# An antibody Fv at the surface of a polyketide cyclase

Our starting design was an antibody Fv set against a polyketide cyclase from Actinomycetes, possibly a single domain of it.

The target: MWTFEHSVETPAEPAAIWRLYTDVSRWPTWNNAVEQVRLNGPFTAGATGELTPTGQEPLPLRIADATENTGYVSETEIADTVTLRLVNTLTALPNGRTRITHRAELVGPAADHFGHSFGPALTAGIPRSVETLAALAERED

The starting Fv: VH: QVQLVQSGAEVKKPGASVKVSCKASGYTAPLHYIHWVRQAPGQGLEWIGEFNGVIGETNYNEKFKSKATMTVDTSTNTAYMELSSLRSEDTAVYYCASRDSVRDRRALRYWGQGTLVTVSS VL: DIQMTQSPSSLSASVGDRVTITCSASSSVDYVYWYQQKPGKAPKLLIYDTSNLASGVPSRFSGSGSGTDYTFTISSLQPEDIATYYCQQGDSFPWTFGQGTKVEIK

Predicted complex (target, then binder):
Amino acid sequence: MWTFEHSVETPAEPAAIWRLYTDVSRWPTWNNAVEQVRLNGPFTAGATGELTPTGQEPLPLRIADATENTGYVSETEIADTVTLRLVNTLTALPNGRTRITHRAELVGPAADHFGHSFGPALTAGIPRSVETLAALAERED
Amino acid sequence: QVQLVQSGAEVKKPGASVKVSCKASGYTAPLHYIHWVRQAPGQGLEWIGEFNGVIGETNYNEKFKSKATMTVDTSTNTAYMELSSLRSEDTAVYYCASRDSVRDRRALRYWGQGTLVTVSS
Amino acid sequence: DIQMTQSPSSLSASVGDRVTITCSASSSVDYVYWYQQKPGKAPKLLIYDTSNLASGVPSRFSGSGSGTDYTFTISSLQPEDIATYYCQQGDSFPWTFGQGTKVEIK
């Protein structure tokens, strides 16, 4: 399993970040790798939809888990036998701050080879996207 | 937007080799599954093979297996096809093309502009 | 190898005519794909998975069929549709194309 993760700390409350997660129409405002997201229902475990990466065709999207103010897991098929899992978590810290962690996991029979070849390019934008998400949540907190 | 930009036209003598390049602009997704297709003058389309970057496999049309060698350099976002032991019947336009990574798995959605390779004695 | 045979090899029609091209596979395939190639240009995908329009393709283009017999239709031929059209199968390697159908305006 190939993985990458990045964390930032923010004074924003978990609920402010959670509102940005659940409003999938706003994902492009903090994630420049995403052009559009549509869900076929509410942002809950088992929801399905489509994610359109910037400059690409839509990919199948599934919300595998969602726990209010705590985090979610999404799954996107990005190639034959390779699934991108995004494990995005919010941790309340003792100092009143929140740690945002965005973790990418490549899973499936081809994930190790795919991750070695394409993983770095695929995940290069995650640190900036987490920083942008945090800044956006601070303005709305 | 995915764009595939190929190297310029080549004129070669019989017995020489040529290496055609295909650079994907802006993103690496087109290099997951890269195909090569040729078209001889006045003729139809002929599939040469697929470079499957996801699993590290290359699938050649048996007709071209000893003629063509396909590679990808992810650091430069460029695919290559080398044609060896060129003969006059290898004169054609050579296209690189890619499928979508998960949709249209059996279709060539993005095409390079083509590279004319002329083999003349 | 699965052979793809197109009919007709060429045709001439008037602007506004309905144009039909058939594609026959030597053994059953799940889907067929259709491409347009204008002179001096790379092929362009029009129809994927037998009947789905690719992004930005006008609705006058359509596809249908199953098994070994597939059809591509232009409901109202336009001057810009002058091109050669190819069907393709991707069920098995080697991928194969039909020989092409040249469409001209009378």
């Amino acid at each position: 399993m190939w993985t990458f993760e990045h964390s930032v700390e923010t004074p924003a409350e978990p609920a402010a970040i959670w509102r940005l997660y659940t409003d999938v129409s706003r994902w492009p405002t903090w994630n420049n790798a995403v052009e559009q997201v549509r869900l076929n229902g509410p942002f809950t475990a088992g929801a399905t939809g489509e994610l359109t990466p910037t400059g690409q065709e839509p990919l199948p999207l599934r919300i595998a888990d969602a726990t209010e103010n705590t985090g979610y897991v999404s799954e996107t098929e990005i190639a034959d036998t390779v699934t991108l899992r995004l494990v995005n978590t919010l941790t309340a810290l003792p100092n009143g701050r929140t740690r945002i962690t965005h973790r990418a996991e490549l899973v499936g029979p081809a994930a190790d080879h795919f991750g070695h070849s394409f993983g770095p390019a695929l995940t290069a934008g995650i640190p900036r996207s987490v920083e942008t998400l945090a800044a956006l949540a601070e303005r709305e907190d | 937007q995915v764009q595939l930009v190929q190297s310029g036209a080549e004129v070669k003598k019989p017995g020489a080799s040529v290496k055609v390049s295909c650079k994907a602009s802006g993103y690496t997704a087109p290099l997951h599954y890269i195909h090569w297709v040729r078209q001889a003058p006045g003729q139809g389309l002929e599939w040469i093979g697929e470079f499957n970057g996801v699993i590290g496999e290359t699938n050649y049309n048996e007709k071209f297996k000893s003629k063509a060698t396909m590679t990808v350099d992810t650091s430069t976002n460029t695919a290559y096809m080398e044609l060896s032991s060129l003969r006059s019947e290898d004169t054609a336009v050579y296209y690189c093309a890619s499928r979508d990574s998960v949709r249209d798995r059996r279709a060539l959605r993005y095409w390079g502009q083509g590279t004319l390779v002329t083999v003349s004695s | 190898d699965i052979q793809m045979t197109q009919s007709p090899s060429s045709l001439s029609a008037s602007v506004g005519d309905r144009v039909t091209i058939t594609c026959s596979a030597s053994s059953s395939v799940d889907y067929v794909y259709w491409y347009q190639q204008k002179p001096g240009k790379a092929p362009k995908l029009l129809i994927y998975d037998t009947s789905n329009l690719a992004s930005g393709v006008p609705s006058r283009f359509s596809g249908s069929g199953s098994g070994t017999d597939y059809t591509f239709t232009i409901s109202s031929l336009q001057p810009e549709d002058i091109a050669t059209y190819y069907c393709q199968q991707g069920d098995s390697f080697p991928w194969t194309f039909g020989q092409g159908t040249k469409v001209e305006i009378k």

The structures are models, so every effect on binding here is a prediction, not a measurement. H: and L: mark the antibody's heavy and light chains, each numbered sequentially, and target residues have no prefix.

The heavy chain made the contacts. H:T28, H:H32, H:V54 and H:T74 gathered around the helical phenylalanines F114 and F118. H:Y33 lay against A79 and D80, and H:V102 against L59 and E77 through A79. CDR-H3 arginines formed salt bridges with E57, E77 and D80. Each variant was compared with its parent, the best design up to that point.

## CDR-H1 and the tip of CDR-H3

The binder with H:P30V, H:H32P and H:I55L was a weaker predicted hit than the parent. H:H32 had rested against F114 and F118, and proline could have removed that contact while distorting the loop. The variant could not be placed reliably, however, so this remains a guess.

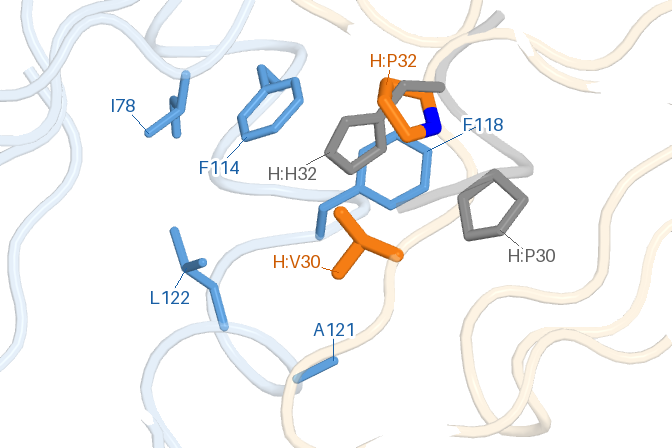
H:H32P and H:P30V near F114, F118 and L122, with old side chains gray, new ones orange and target residues blue. These views use one predicted model apiece and draw its polar contacts as dashes; some don't hold up in repeat predictions, and the text doesn't count them.

Modeling suggested that, upon H:Y27F and H:R103G, the binder gained affinity, and this became the parent. The tyrosine had only grazed Q56, whereas phenylalanine settled against T54 and G55. Glycine replaced a loosely engaged arginine and may have let CDR-H3 adjust: H:S101 gained a backbone hydrogen bond with D80, although H:R105 lost E77. Either change could have been responsible.

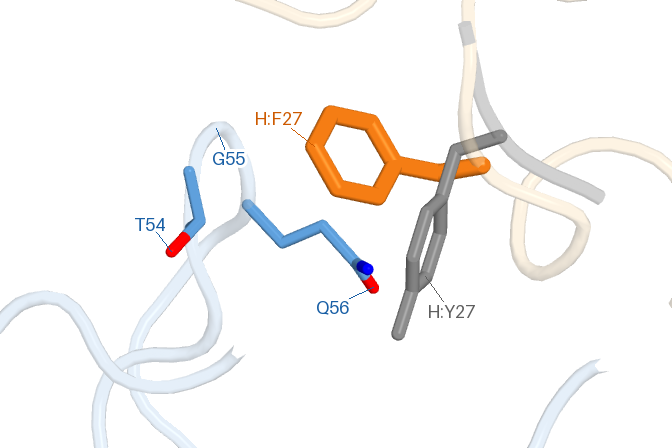
H:Y27F beside T54, G55 and Q56.

With H:S101T and H:G103R, affinity was expected to decrease, and we kept the parent. The restored arginine reached E50, and H:R105 regained E77. But threonine leaned on I78, giving up serine's contact with A79 and its backbone bond to D80. Perhaps the salt bridges could not repay that loss.

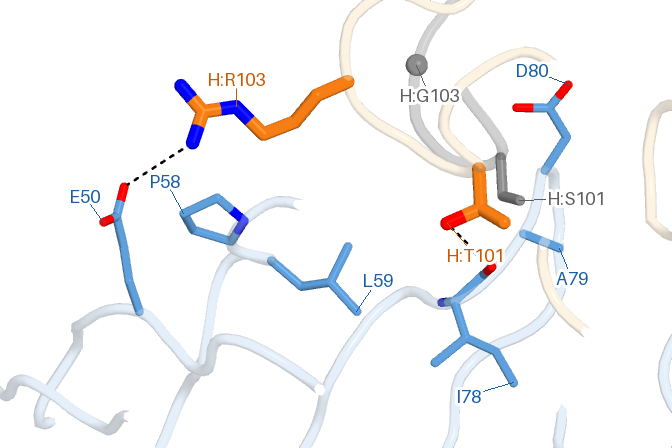
H:S101T and H:G103R with E50, I78, A79 and D80.

## Around F114 and F118

The mutant carrying H:F27T and H:H32F showed enhanced predicted binding and took over as parent. Threonine traded T54 and G55 for Q56. Phenylalanine kept histidine's partners, F114 and F118, and added L122, while H:T28 reached A121 and L122. A nonpolar ring plausibly suits this greasy patch better than histidine, though the changes were not separated.

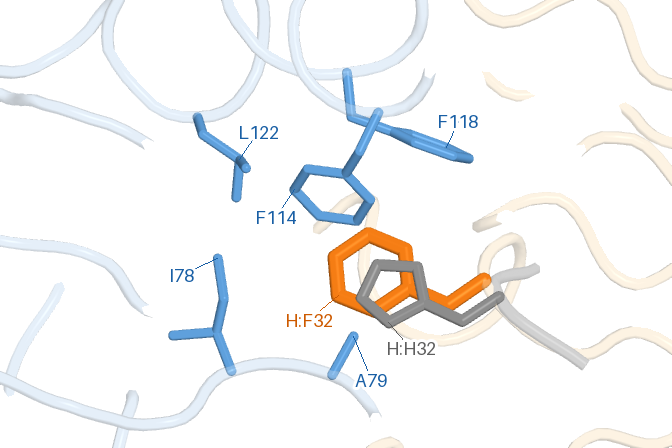
H:H32F among F114, F118 and L122.

The binder with H:T27H, H:F32Y and H:G56S was a weaker predicted hit and was set aside. Histidine still met Q56, and serine added a hydrogen bond to H113. Tyrosine, however, lost L122, and H:T28 slipped off A121 and L122. The extra hydroxyl may fit poorly in these nonpolar surroundings.

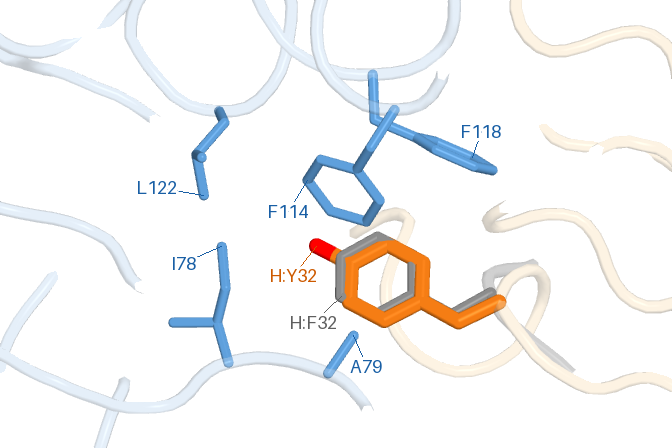
H:F32Y with F114, F118 and L122.

Modeling suggested that, upon H:F32V and H:Y33F, the binder lost a great deal of affinity, so the parent stayed. Little valine kept only F114, and H:T28 left the helix. Without its hydroxyl, H:33 lost the hydrogen bond to D80's backbone and hardly met that residue. New backbone-directed bonds at T54 and G55 evidently did not compensate.

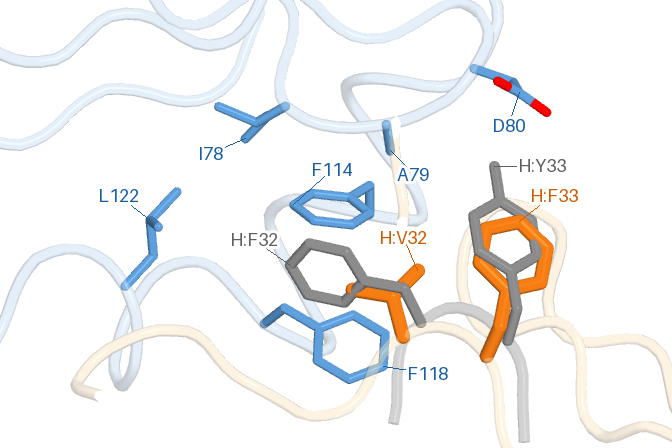
H:F32V and H:Y33F near D80, F114 and F118.

## The acidic side of the site

With H:G26L, H:S101T and H:R105K, affinity was expected to increase, and all three were carried forward. Leucine merely brushed G55. Threonine kept a hydrogen bond to I78's backbone that serine had acquired by then. The clearest difference was at H:105, where the arginine had drifted out of steady contact and lysine formed a salt bridge with D80. That pairing is a plausible, unproven source of the gain.

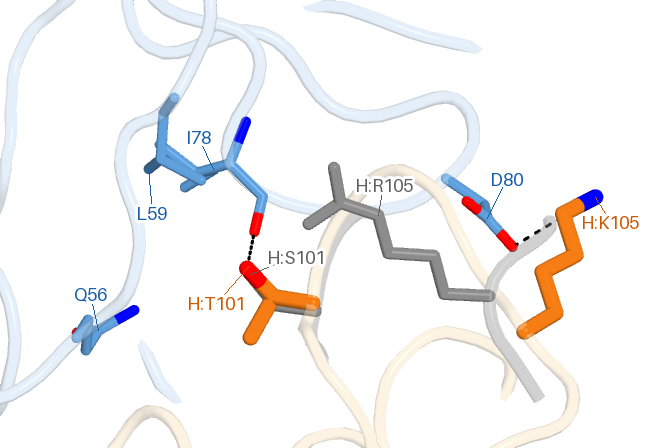
H:S101T and H:R105K near I78 and D80.

The mutant carrying H:I55F and H:D100E showed roughly preserved predicted binding and did not replace the parent. Phenylalanine made firmer contact with A110 than isoleucine had, but H:V54 lost A79. Glutamate, replacing an aspartate that lay against E57, brought like charges close. These effects may have cancelled, or all been small.

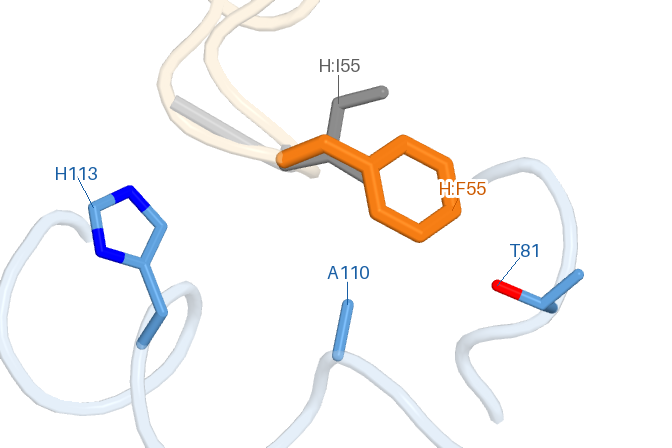
H:I55F beside A110 and H113.

The binder with H:I34M, H:D100E and H:G103R was a stronger predicted hit and became the parent. Neither residue at H:34 steadily touched the target. Glutamate again sat near E57's like charge, but arginine bridged to E50 where glycine had offered nothing, and H:R109 paired with E57. Better charge matching may have helped. Still, that same E50 bridge had appeared in a weaker variant, so its value seems to depend on context.

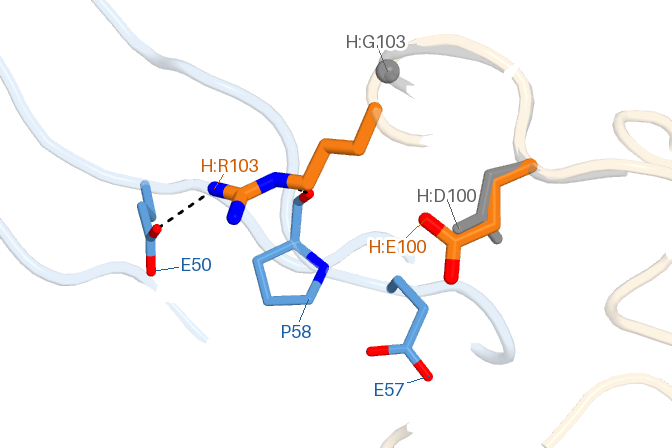
H:D100E and H:G103R with E50, E57 and P58.

## From the helical patch to D80

Modeling suggested that, upon H:F32L, H:Y33I and H:I55N, the binder lost much of its affinity, and the parent stood. Leucine still met both phenylalanines, but H:T28 lost L122 and H:L31 lost F118. Isoleucine kept none of tyrosine's packing or hydrogen bonding at A79 and D80, a likely cost. Asparagine stayed as peripheral as its predecessor.

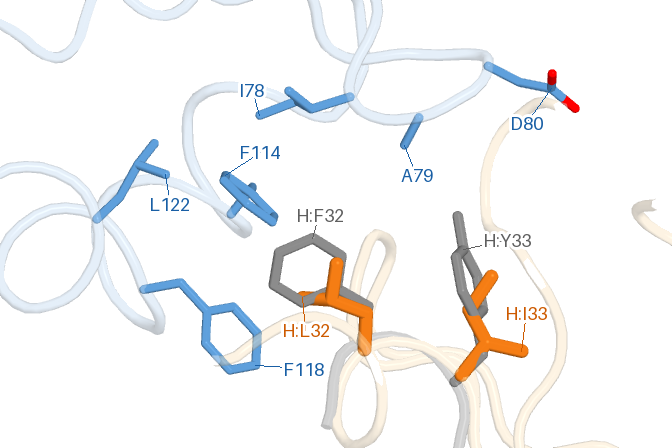
H:F32L and H:Y33I near A79, D80, F114 and F118.

With H:T27Y, H:F32L and H:V102S, affinity was expected to fall sharply, and we discarded the variant. Tyrosine spread across P53, T54 and Q56 and bonded to A33's backbone. Yet small, polar serine gave up valine's snug fit against L59, E77 and I78. Leucine again kept its partners while its neighbors lost L122 and F118.

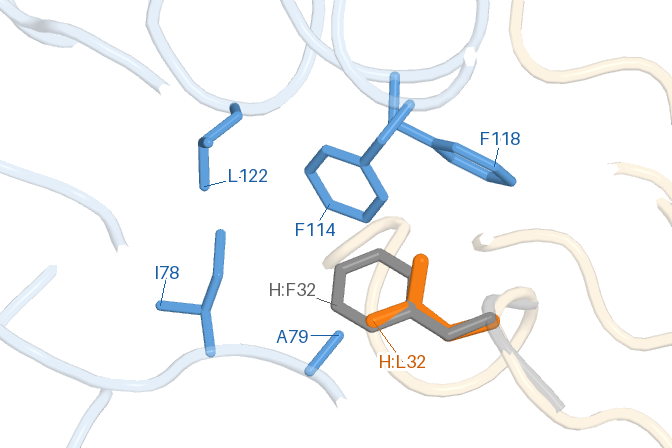
H:F32L with F114, F118 and L122.

The mutant carrying H:F32L and H:T101S showed greatly diminished predicted binding and was dropped. Both new residues kept the old contacts, leucine with F114 and F118 and serine with I78's backbone. The losses lay nearby: H:T28 from L122, H:A29 from Q56, and H:Y33's packing against D80. Since serine had served in earlier parents, suspicion falls on leucine, which may support the loop less well than a ring.

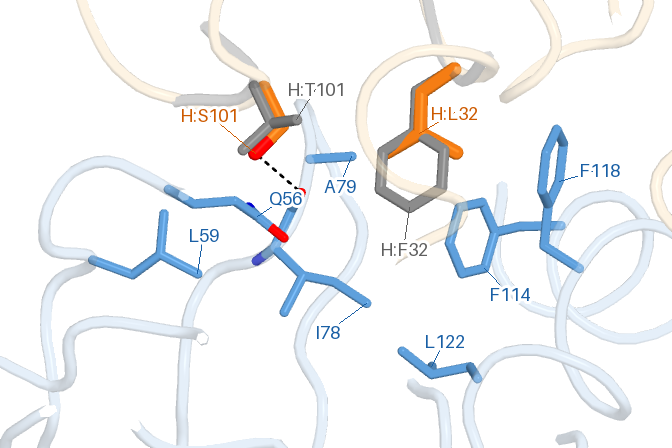
H:F32L and H:T101S near I78, F114 and F118.

## Between E57 and D80

The binder with H:Y33N, H:R109W and L:S55N was a far weaker predicted hit, leaving the parent in place. Asparagine at H:33, polar but short, made none of tyrosine's contacts with A79 and D80. Tryptophan forfeited the salt bridge to E57. The light-chain asparagine turned a glancing contact with E57 into a hydrogen bond, apparently too little in return.

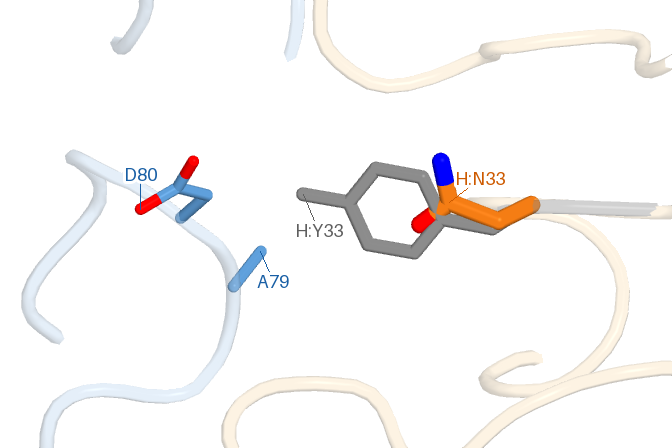
H:Y33N beside A79 and D80.

Modeling suggested that, upon H:E100L and H:T101Y, the binder lost affinity, so neither was kept. Leucine removed the like charge near E57 but scarcely reached it. Tyrosine exchanged threonine's hydrogen bond to I78 for packing against L59 and I78, both of which H:V102 then lost. The bulky ring probably displaced its neighbor.

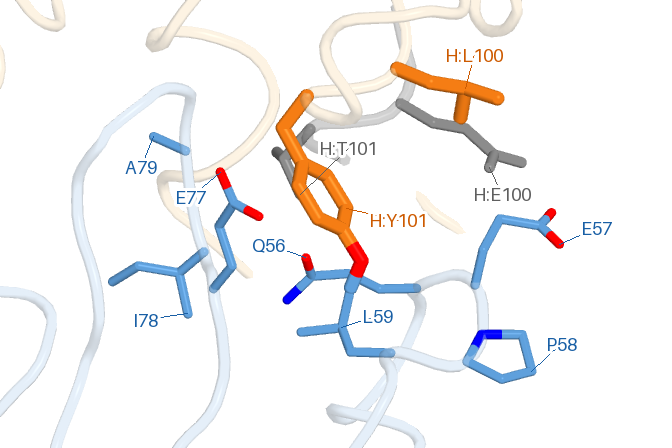
H:T101Y and H:E100L with E57, L59 and I78.

With H:Y33L, H:G53N and H:R99K, affinity was expected to drop steeply, and the parent was retained. Asparagine improved on glycine's light touch, meeting F118 and bonding to H113 through its backbone. But leucine lost tyrosine's hold on A79 and D80, and lysine failed to keep arginine's salt bridge to D80. Losing both grips on that aspartate probably outweighed the gains.

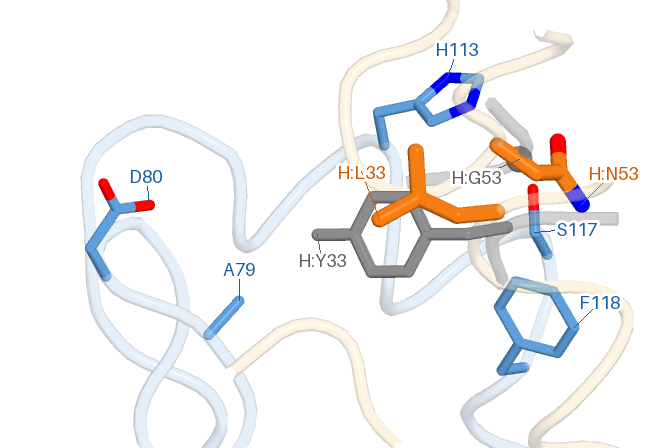
H:G53N and H:Y33L with A79, D80, H113 and F118.

## What the target asks of a binder

The best design overall was the variant that introduced H:I34M, H:D100E and H:G103R: VH: QVQLVQSGAEVKKPGASVKVSCKASLTTAPLFYMHWVRQAPGQGLEWIGEFNGVIGETNYNEKFKSKATMTVDTSTNTAYMELSSLRSEDTAVYYCASRETVRDKRALRYWGQGTLVTVSS VL: DIQMTQSPSSLSASVGDRVTITCSASSSVDYVYWYQQKPGKAPKLLIYDTSNLASGVPSRFSGSGSGTDYTFTISSLQPEDIATYYCQQGDSFPWTFGQGTKVEIK

Its interface was confidently modeled and its predicted binding far exceeded that of the start. It also carried H:G26L, H:Y27T, H:H32F, H:S101T and H:R105K, while H:103 had returned to its original arginine.

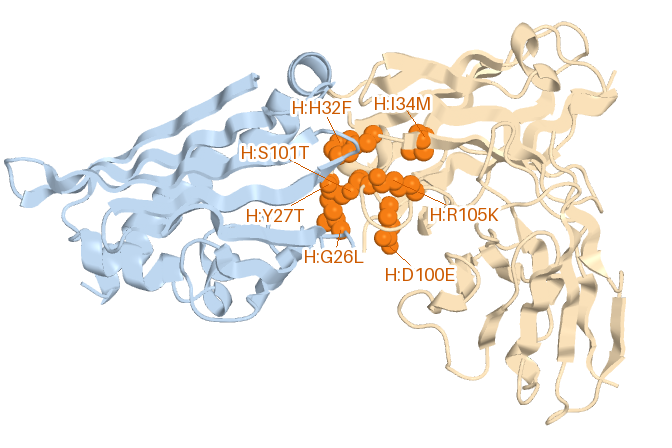
The final complex, with the target pale blue, the binder pale orange and side chains that differ from the start as orange spheres.

The predictions favored two aromatic anchors: phenylalanine at H:32 against F114 and F118, supported by H:T28 and H:L31, and tyrosine at H:33, with both ring and hydroxyl available to the A79–D80 region. Beside I78, they favored a small hydroxyl-bearing residue at H:101 and a compact hydrophobic one at H:102. Threonine at H:27 suited Q56. The acidic rim was best met by positive charges, with H:R99 and H:K105 at D80, H:R109 at E57 and, depending on context, H:R103 at E50.

They argued against aliphatic or more polar replacements for H:F32, replacing H:Y33, crowding H:101, and removing the salt bridges to D80 and E57. Extra contacts around A110 and H113 brought no evident gain. Because the changes always came in groups, these preferences are inferences from patterns across variants.